Scientist: The target is a phage protein: MSEQKGKVPAFAGETIDTAANRNRVWEVLNQHVGAANAVSMTELYELVFDRPWDDHVNSTRALRSLITAMRDDGLAICSITSRDGGGYYQPAAGSEMIDYLRKMERRALCILKRNSRMKKISLPDYLGQLKLDMEKTDDQAA

The starting design is a 78-residue minibinder: MTKAELIRKNFKKVIEEFRKKYPDAFNGKQEEDEVFVNFMLFAQENYSLFDDPDEELWDVIEDVFDQAWENGGYYEPQ

Backbone model:
């Protein structure tokens, strides 16, 4: 597989986040409930985009972009990581969603703790300041 | 070599240095998420390889960290 047939760049100028693509993601994930039943990136990509997995970087970017947009709209799409690759699933129970969110929260805390050290205040004090700033922004936007 | 491959290759060294600086990190008295956050700050202070990870690199870092966590802070590359 050292050579691609028909050298057309994947997704060049193409809109990835469409209602059709979102529906395909969700319909596939309806069959993949629970972390033990996660669907691989490769399989999900091919089912959603009706294209062979032909370029790890571009294929990963396209799928992750769509998944990110769906998560931004509040859809419960979790992922599990292994050294053989990743997979996506719908959480089987609230505890699975909480576990996934805990993982995402600790990534964010790494950034926030570094910020607090640069400001030379404790993380709890920094988070308190952010809450006050967010309350001012929400009041002004409302 | 990708950043992901470099992390998997070098993680044993990085976690060993973390254990040397923070010998109580894996004694069971701290929550895993607390240890992870402190590990990431240590790693970023000492290795540019851990700077500003994208989503894929976060997944790799967490995969190798989770393996070390289950083994008392010890990691063997596969």
């Amino acid at each position: 597989m050292s050579e691609q047939k028909g050298k057309v760049p994947a997704f060049a100028g193409e809109t990835i986040d469409t209602a059709a693509n979102r529906n395909r993601v969700w319909e596939v994930l309806n069959q993949h409930v629970g972390a033990a039943n996660a669907v691989s990136m490769t399989e999900l990509y091919e089912l959603v985009f009706d294209r062979p997995w032909d370029d790890h970087v571009n294929s990963t970017r396209a799928l992750r972009s769509l998944i990110t947009a769906m998560r931004d709209d509040g859809l419960a799409i979790c992922s599990i990581t292994s050294r053989d690759g990743g997979g996506y699933y719908q959480p089987a129970a609230g505890s699975e969603m909480i576990d996934y969110l805990r993982k995402m929260e600790r990534r964010a805390l790494c950034i926030l703790k570094r910020n607090s050290r640069m400001k030379k205040i404790s993380l709890p004090d920094y988070l308190g300041q952010l809450k006050l700033d967010m309350e001012k922004t929400d009041d002004q936007a409302a | 070599m990708t950043k992901a491959e470099l992390i998997r290759k070098n993680f044993k060294k990085v976690i060993e240095e973390f254990r040397k600086k923070y010998p109580d990190a894996f004694n069971g008295k701290q929550e895993e998420d607390e240890v992870f956050v402190n590990f990431m700050l240590f790693a970023q202070e000492n290795y540019s390889l851990f700077d500003d990870p994208d989503e894929e690199l976060w997944d790799v870092i967490e995969d190798v960290f989770d393996q070390a966590w289950e083994n008392g802070g010890y990691y063997e590359p596969q």

How does it sit?

Colleague: Its second and third helices lie against a positively charged surface. Binder F36, V37, M40 and W58 gather around target C110, while binder acids pair with target arginines, including R102, R106 and R107. The binder also reaches target loop residues T81 and R83. These structures and outcomes are all computed, with no binder made or tested.

Scientist: Call the best design so far the parent. What does E32I+F36P+E55G do to it?

Colleague: The modelled interface deteriorates sharply, and no reliable pose emerges. The parent's E32 and E55 form salt bridges with target R106 and R64, and F36 rests on target R106 and C110. Losing the acids could hurt, as could proline distorting helix 2.

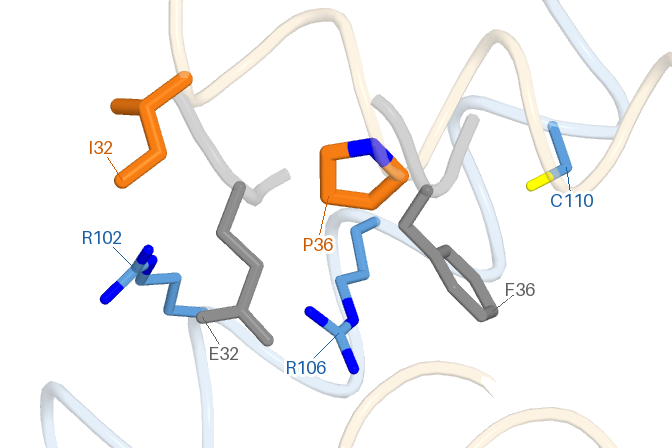
F36P and E32I overlaid on the parent's pose near target R102, R106 and C110, with old side chains gray, new ones orange and target residues blue. Only one of the repeated predictions is pictured each time, with dashes for its possible hydrogen bonds; the description keeps to bonds found in a majority of the models.

Scientist: What about F36Y alone?

Colleague: It is predicted to be deleterious. Tyrosine only adds a hydroxyl to the ring beside target R106 and C110, but the pose becomes uncertain, so the cause is unclear.

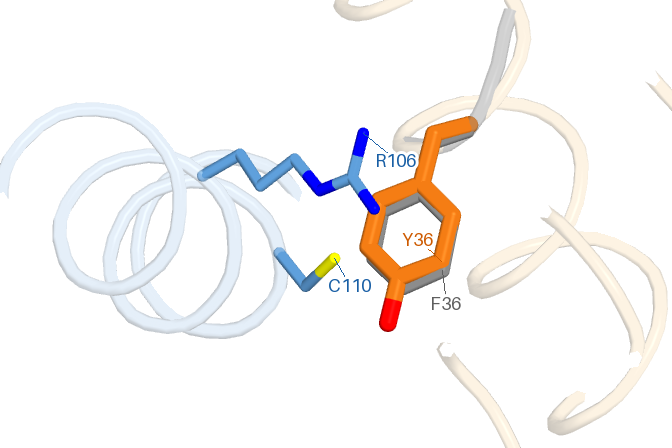
F36Y overlaid on the parent's pose beside target R106 and C110.

Scientist: And D59T+E62R+D63N, in helix 3?

Colleague: That design is far inferior by the score and cannot be placed with confidence. It removes acids that pair with target R106 and R107, and the binder's new R62 probably repels those arginines.

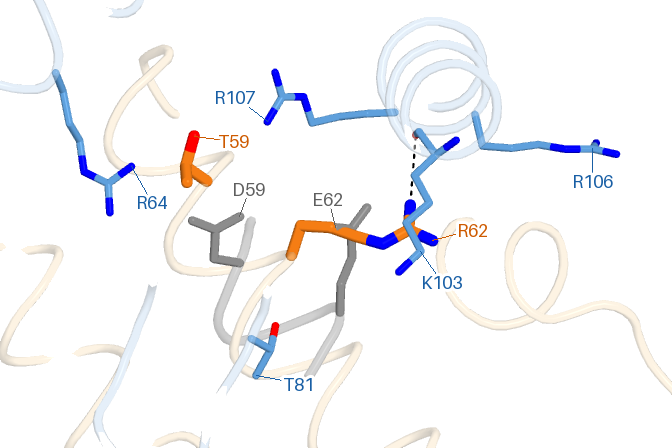
E62R and D59T with target R64, T81, K103, R106 and R107.

Scientist: How does F36D fare?

Colleague: The modelled interaction gets weaker, with no dependable pose. Although the target is positive here, aspartate presumably cannot replace a ring lying against target C110 and R106.

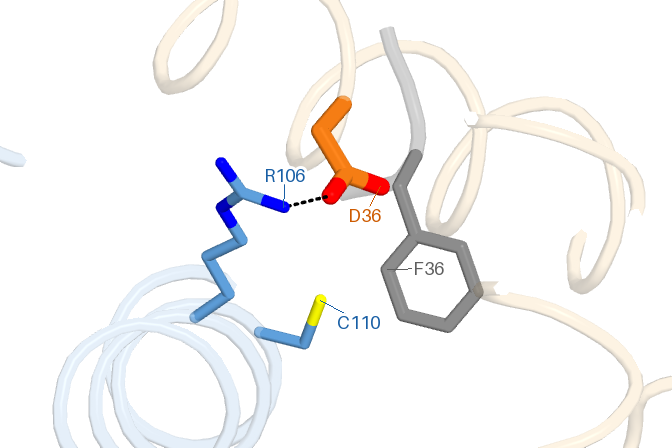
F36D beside target R106 and C110.

Scientist: What happens with F36Y+D59N?

Colleague: The modelled interface improves, and this becomes the parent. Y36 keeps the ring's contacts. N59 trades a salt bridge with target R107 for hydrogen bonds to target S79 and R107, retains one to target T81 and lies against target I80. Binder V60 also meets target T81, though E62 loses its bridge to target R106. Since F36Y alone is deleterious, D59N appears responsible, perhaps because an amide both donates and accepts hydrogen bonds.

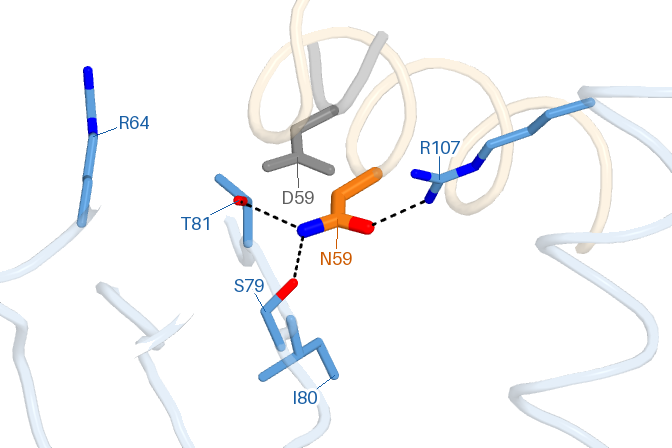
D59N with target R64, S79, I80, T81 and R107.

Scientist: What does E32K+W58F do to that parent?

Colleague: It is inferior by the score. E32 pairs with target R102 and R106, whereas K32 puts a like charge near the latter. In helix 3, the smaller F58 still touches target R107 but loses tryptophan's contact with target C110. Either mutation could contribute.

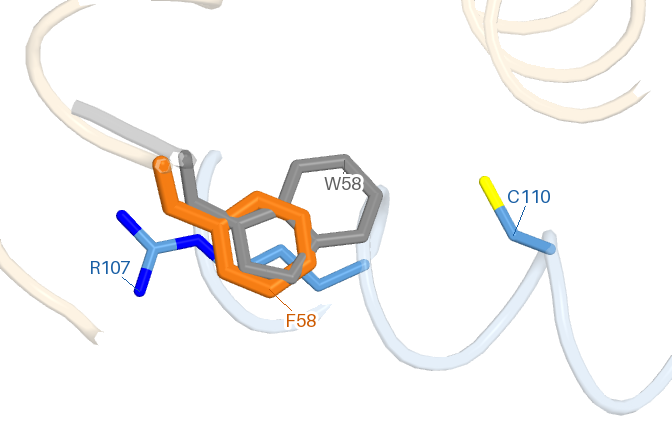
W58F beside target R107 and C110.

Scientist: And L41Y+N59V?

Colleague: The pair is predicted to be very damaging, leaving the pose unresolved. Valine cannot make N59's side-chain hydrogen bonds, and tyrosine may be too bulky where L41 fits against target C110, K113 and R117.

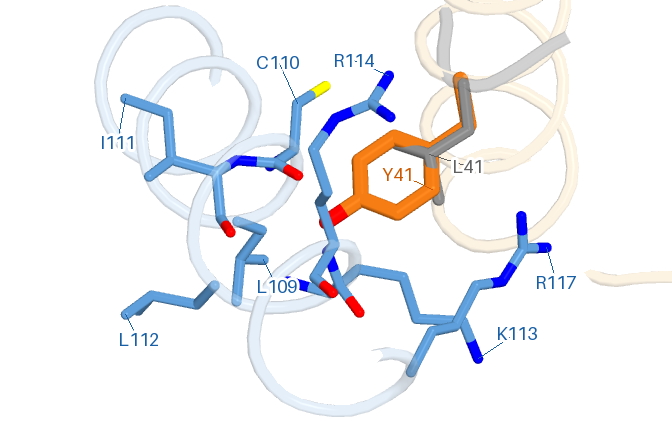
L41Y overlaid on the parent's pose near target C110, K113, R114 and R117.

Scientist: What comes of E62D?

Colleague: The modelled interaction gets stronger, so the mutation is carried forward. D62 keeps glutamate's contact with target K103 and bridge to target R107, and adds a bridge to target R106. The shorter side chain seems to position its charge better between the arginines, even though binder W58 loses touch with target C110.

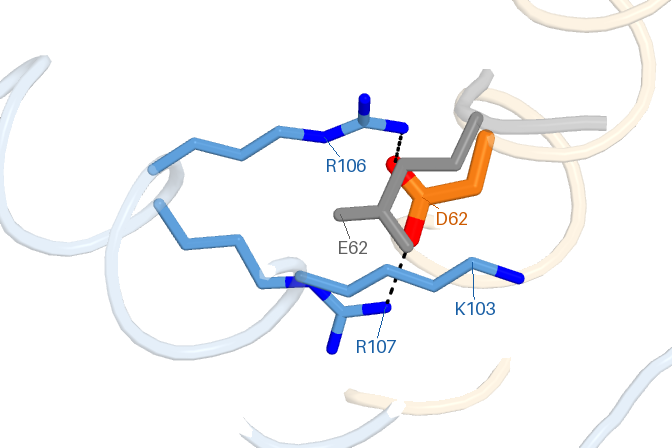
E62D with target K103, R106 and R107.

Scientist: How about E55S+E56S+Q78D?

Colleague: The modelled interface deteriorates greatly, with no trustworthy pose. In the parent, E55 bridges to target R71 and hydrogen-bonds to target S79, E56 grazes target T81, and Q78 leans on target R83. Serine lacks E55's charge and reach, which is one plausible cause.

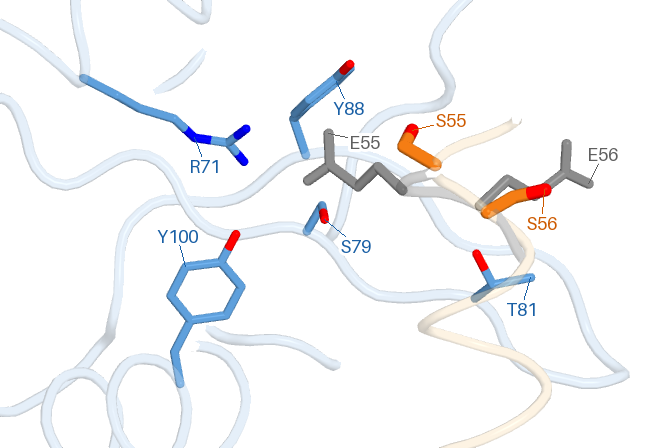
E55S and E56S overlaid on the parent's pose near target R71, S79 and T81.

Scientist: And K3Q, in helix 1?

Colleague: By the score, it is far inferior. Neither residue has a lasting contact with the target. Binder L41 loses contact with target C110, but that hardly explains so large an effect.

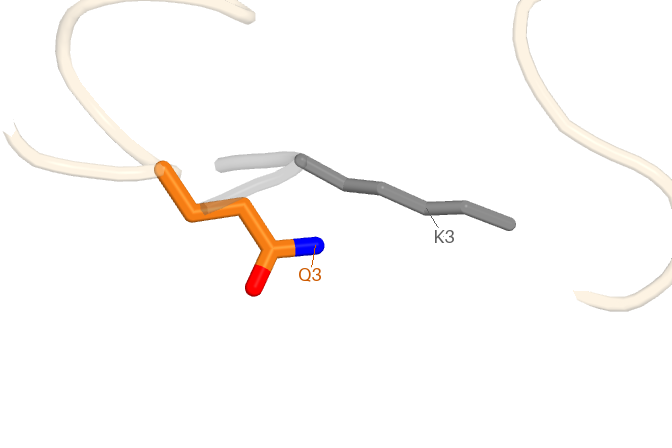
K3Q, with the old binder overlaid on the new pose and no target residue close enough to draw.

Scientist: What about M40V+P53L+L57D?

Colleague: This is predicted to be beneficial and becomes the parent. V40 touches target C110 as methionine does, while loop position 53 and helix 3 position 57 make no consistent target contact before or after. Binder L41 gains target R114, and Y36 loses target C110. These shifts don't clearly explain the gain, and no single mutation can be credited.

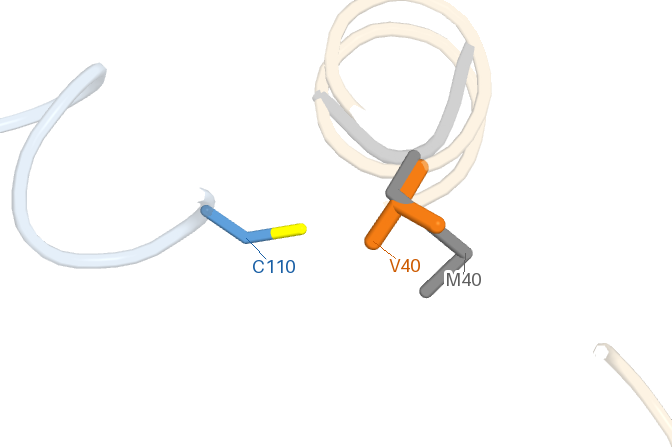
M40V beside target C110.

Scientist: What does R8G do?

Colleague: The modelled interaction gets much weaker. R8 rests against target R83, glycine loses that contact, and the pose shifts. Glycine may also loosen helix 1.

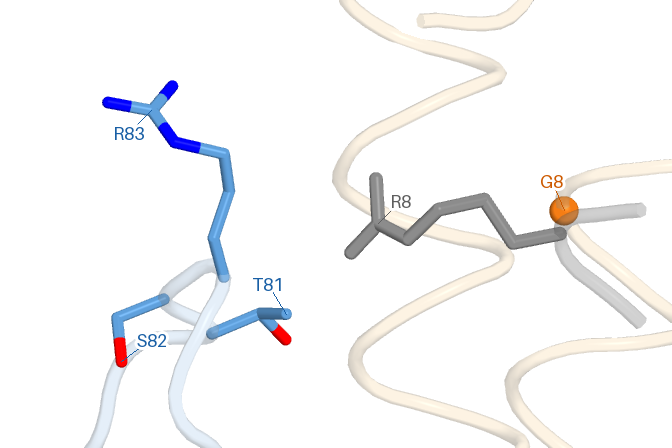
R8G with target T81, S82 and R83.

Scientist: And Y75R+Q78M, in the binder's tail?

Colleague: They are predicted to be neutral, so the parent stays. Y75 only brushes target R83 and Q78 lies against it, while neither replacement holds a target contact. Those tail contacts seem dispensable.

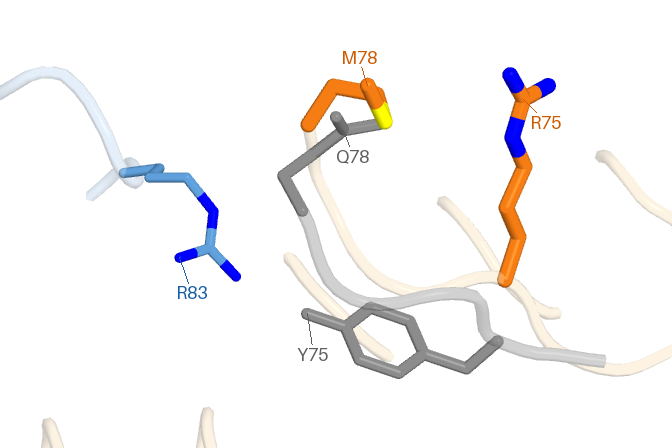
Q78M and Y75R near target R83.

Scientist: How does E56N+N59T fare?

Colleague: It comes out far inferior by the score, and its placement is uncertain. Both parent residues touch target T81, and N59 hydrogen-bonds to target S79 and R107. Threonine is polar, but its short, branched side chain may not reach those partners. Losing E56's charge could matter too.

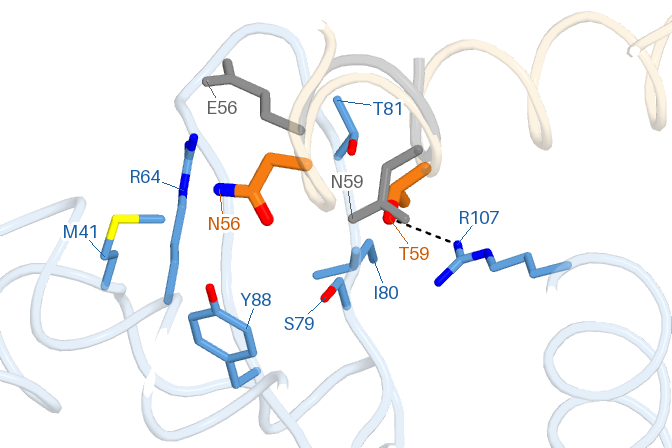
N59T and E56N with target S79, I80, T81 and R107.

Scientist: What happens with L41R+E55K+D62E?

Colleague: The modelled interface deteriorates severely, without a credible pose. R41 would face target K113, R114 and R117, and K55 would face target R71, so repulsion is likely. D62E also undoes the earlier beneficial shortening.

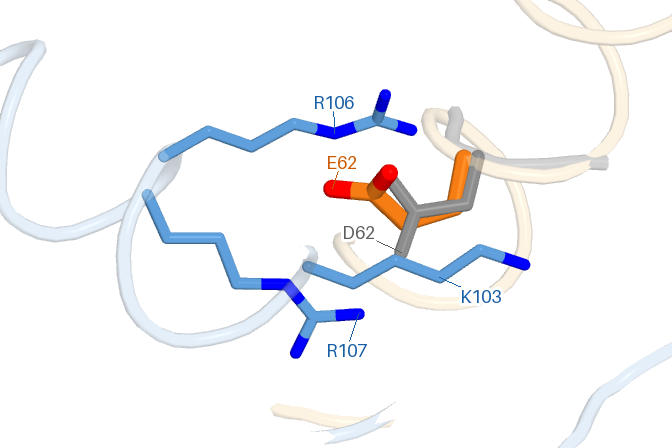
D62E overlaid on the parent's pose near target K103, R106 and R107.

Scientist: And E32R+V37K?

Colleague: That is predicted to be highly damaging, and the pose is unsettled. It reverses the charge paired with target R102 and R106, and puts lysine where valine nestles against target L109, C110 and K113. Both positive charges probably suit this surface poorly.

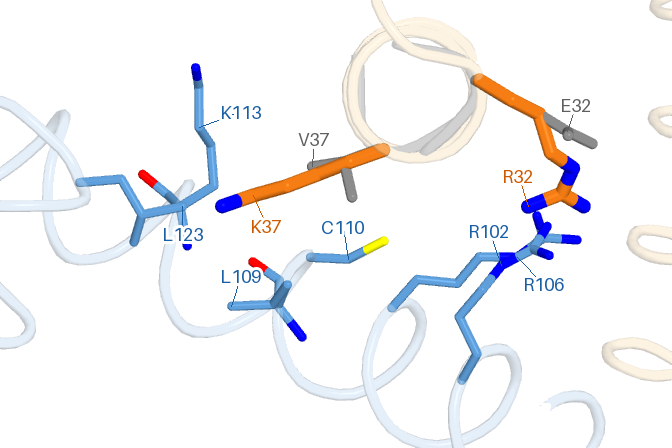
V37K and E32R overlaid on the parent's pose near target R102, R106, L109, C110 and K113.

Scientist: What about E45D, in helix 2?

Colleague: It is predicted to be tolerated, with no real gain, and is not kept. D45 preserves the bridge to target R117 and adds one to target R114, while binder Y36 regains target C110. Extra contacts need not make a better design.

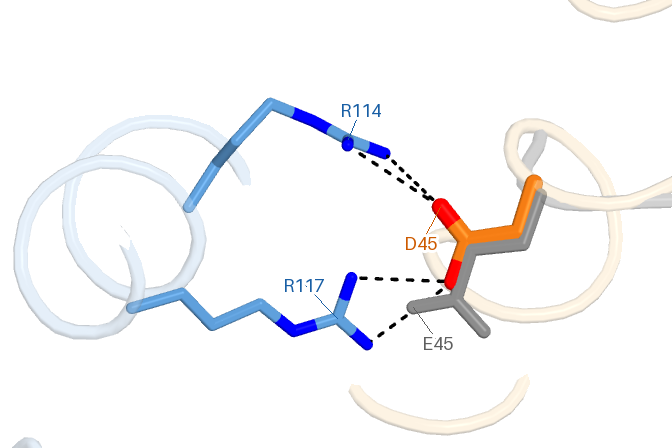
E45D beside target R114 and R117.

Scientist: How does E45W+E55R+D66K do?

Colleague: The modelled interaction becomes far weaker, with no reliable placement. In the parent, E45 pairs with target R117, E55 with target R71, and D66 with target K103 and R106. All those acids disappear, and the added positive charges probably repel the target.

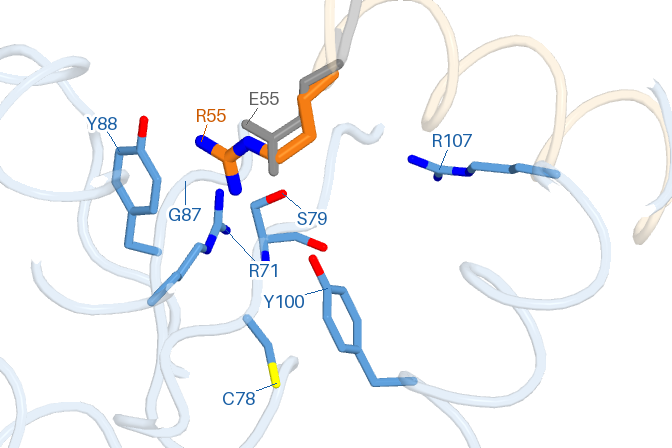
E55R overlaid on the parent's pose near target R71, S79 and Y88.

Scientist: And Y36A+L41K?

Colleague: It is predicted to be strongly deleterious, and no pose is convincing. Alanine removes the ring lying on target R106, while lysine replaces a leucine bordered by target C110, K113, R114 and R117. Lost packing and repulsion may both contribute.

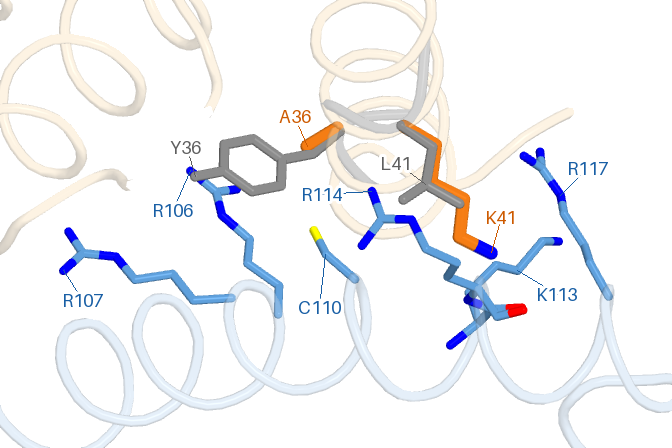
L41K and Y36A overlaid on the parent's pose near target R106, C110, K113, R114 and R117.

Scientist: Which design is best overall?

Colleague: The one carrying F36Y+M40V+P53L+L57D+D59N+E62D. It is far superior to the start by the score, and its interface is confidently predicted. Its sequence is: MTKAELIRKNFKKVIEEFRKKYPDAFNGKQEEDEVYVNFVLFAQENYSLFDDLDEEDWNVIDDVFDQAWENGGYYEPQ

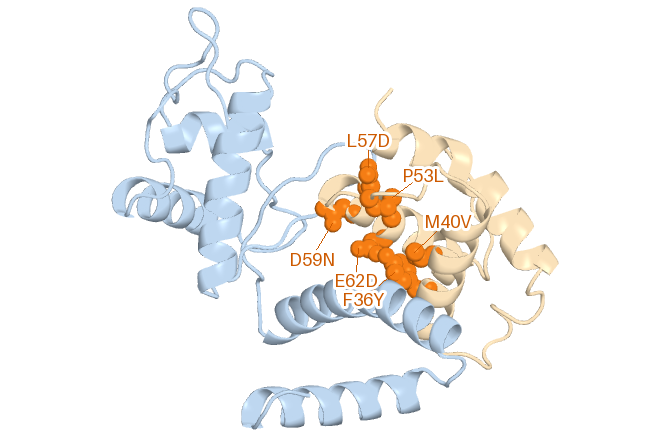
The final complex, with the target pale blue, the binder pale orange and side chains that differ from the start as orange spheres.

Scientist: So what does this target want from a binder?

Colleague: The predictions favor acids around a hydrophobic patch. Binder E32, D33, D62 and D66 meet the cluster of target R102, K103, R106 and R107, while E55 pairs with target R71 and E45 with target R117. Aspartate is preferred at binder position 62, and either acid serves at 45. The patch uses binder V37, V40, L41 and W58 around target C110, with an aromatic ring at 36 against target R106. At the target's loop, the predictions favor binder N59 for hydrogen bonding and R8 against target R83.

They disfavor new positive charges facing the target's basic residues, removing the ring at 36, and putting proline or glycine in the helices, though much of that evidence comes from combined mutations. They also favor keeping binder K3, for reasons the contacts don't reveal.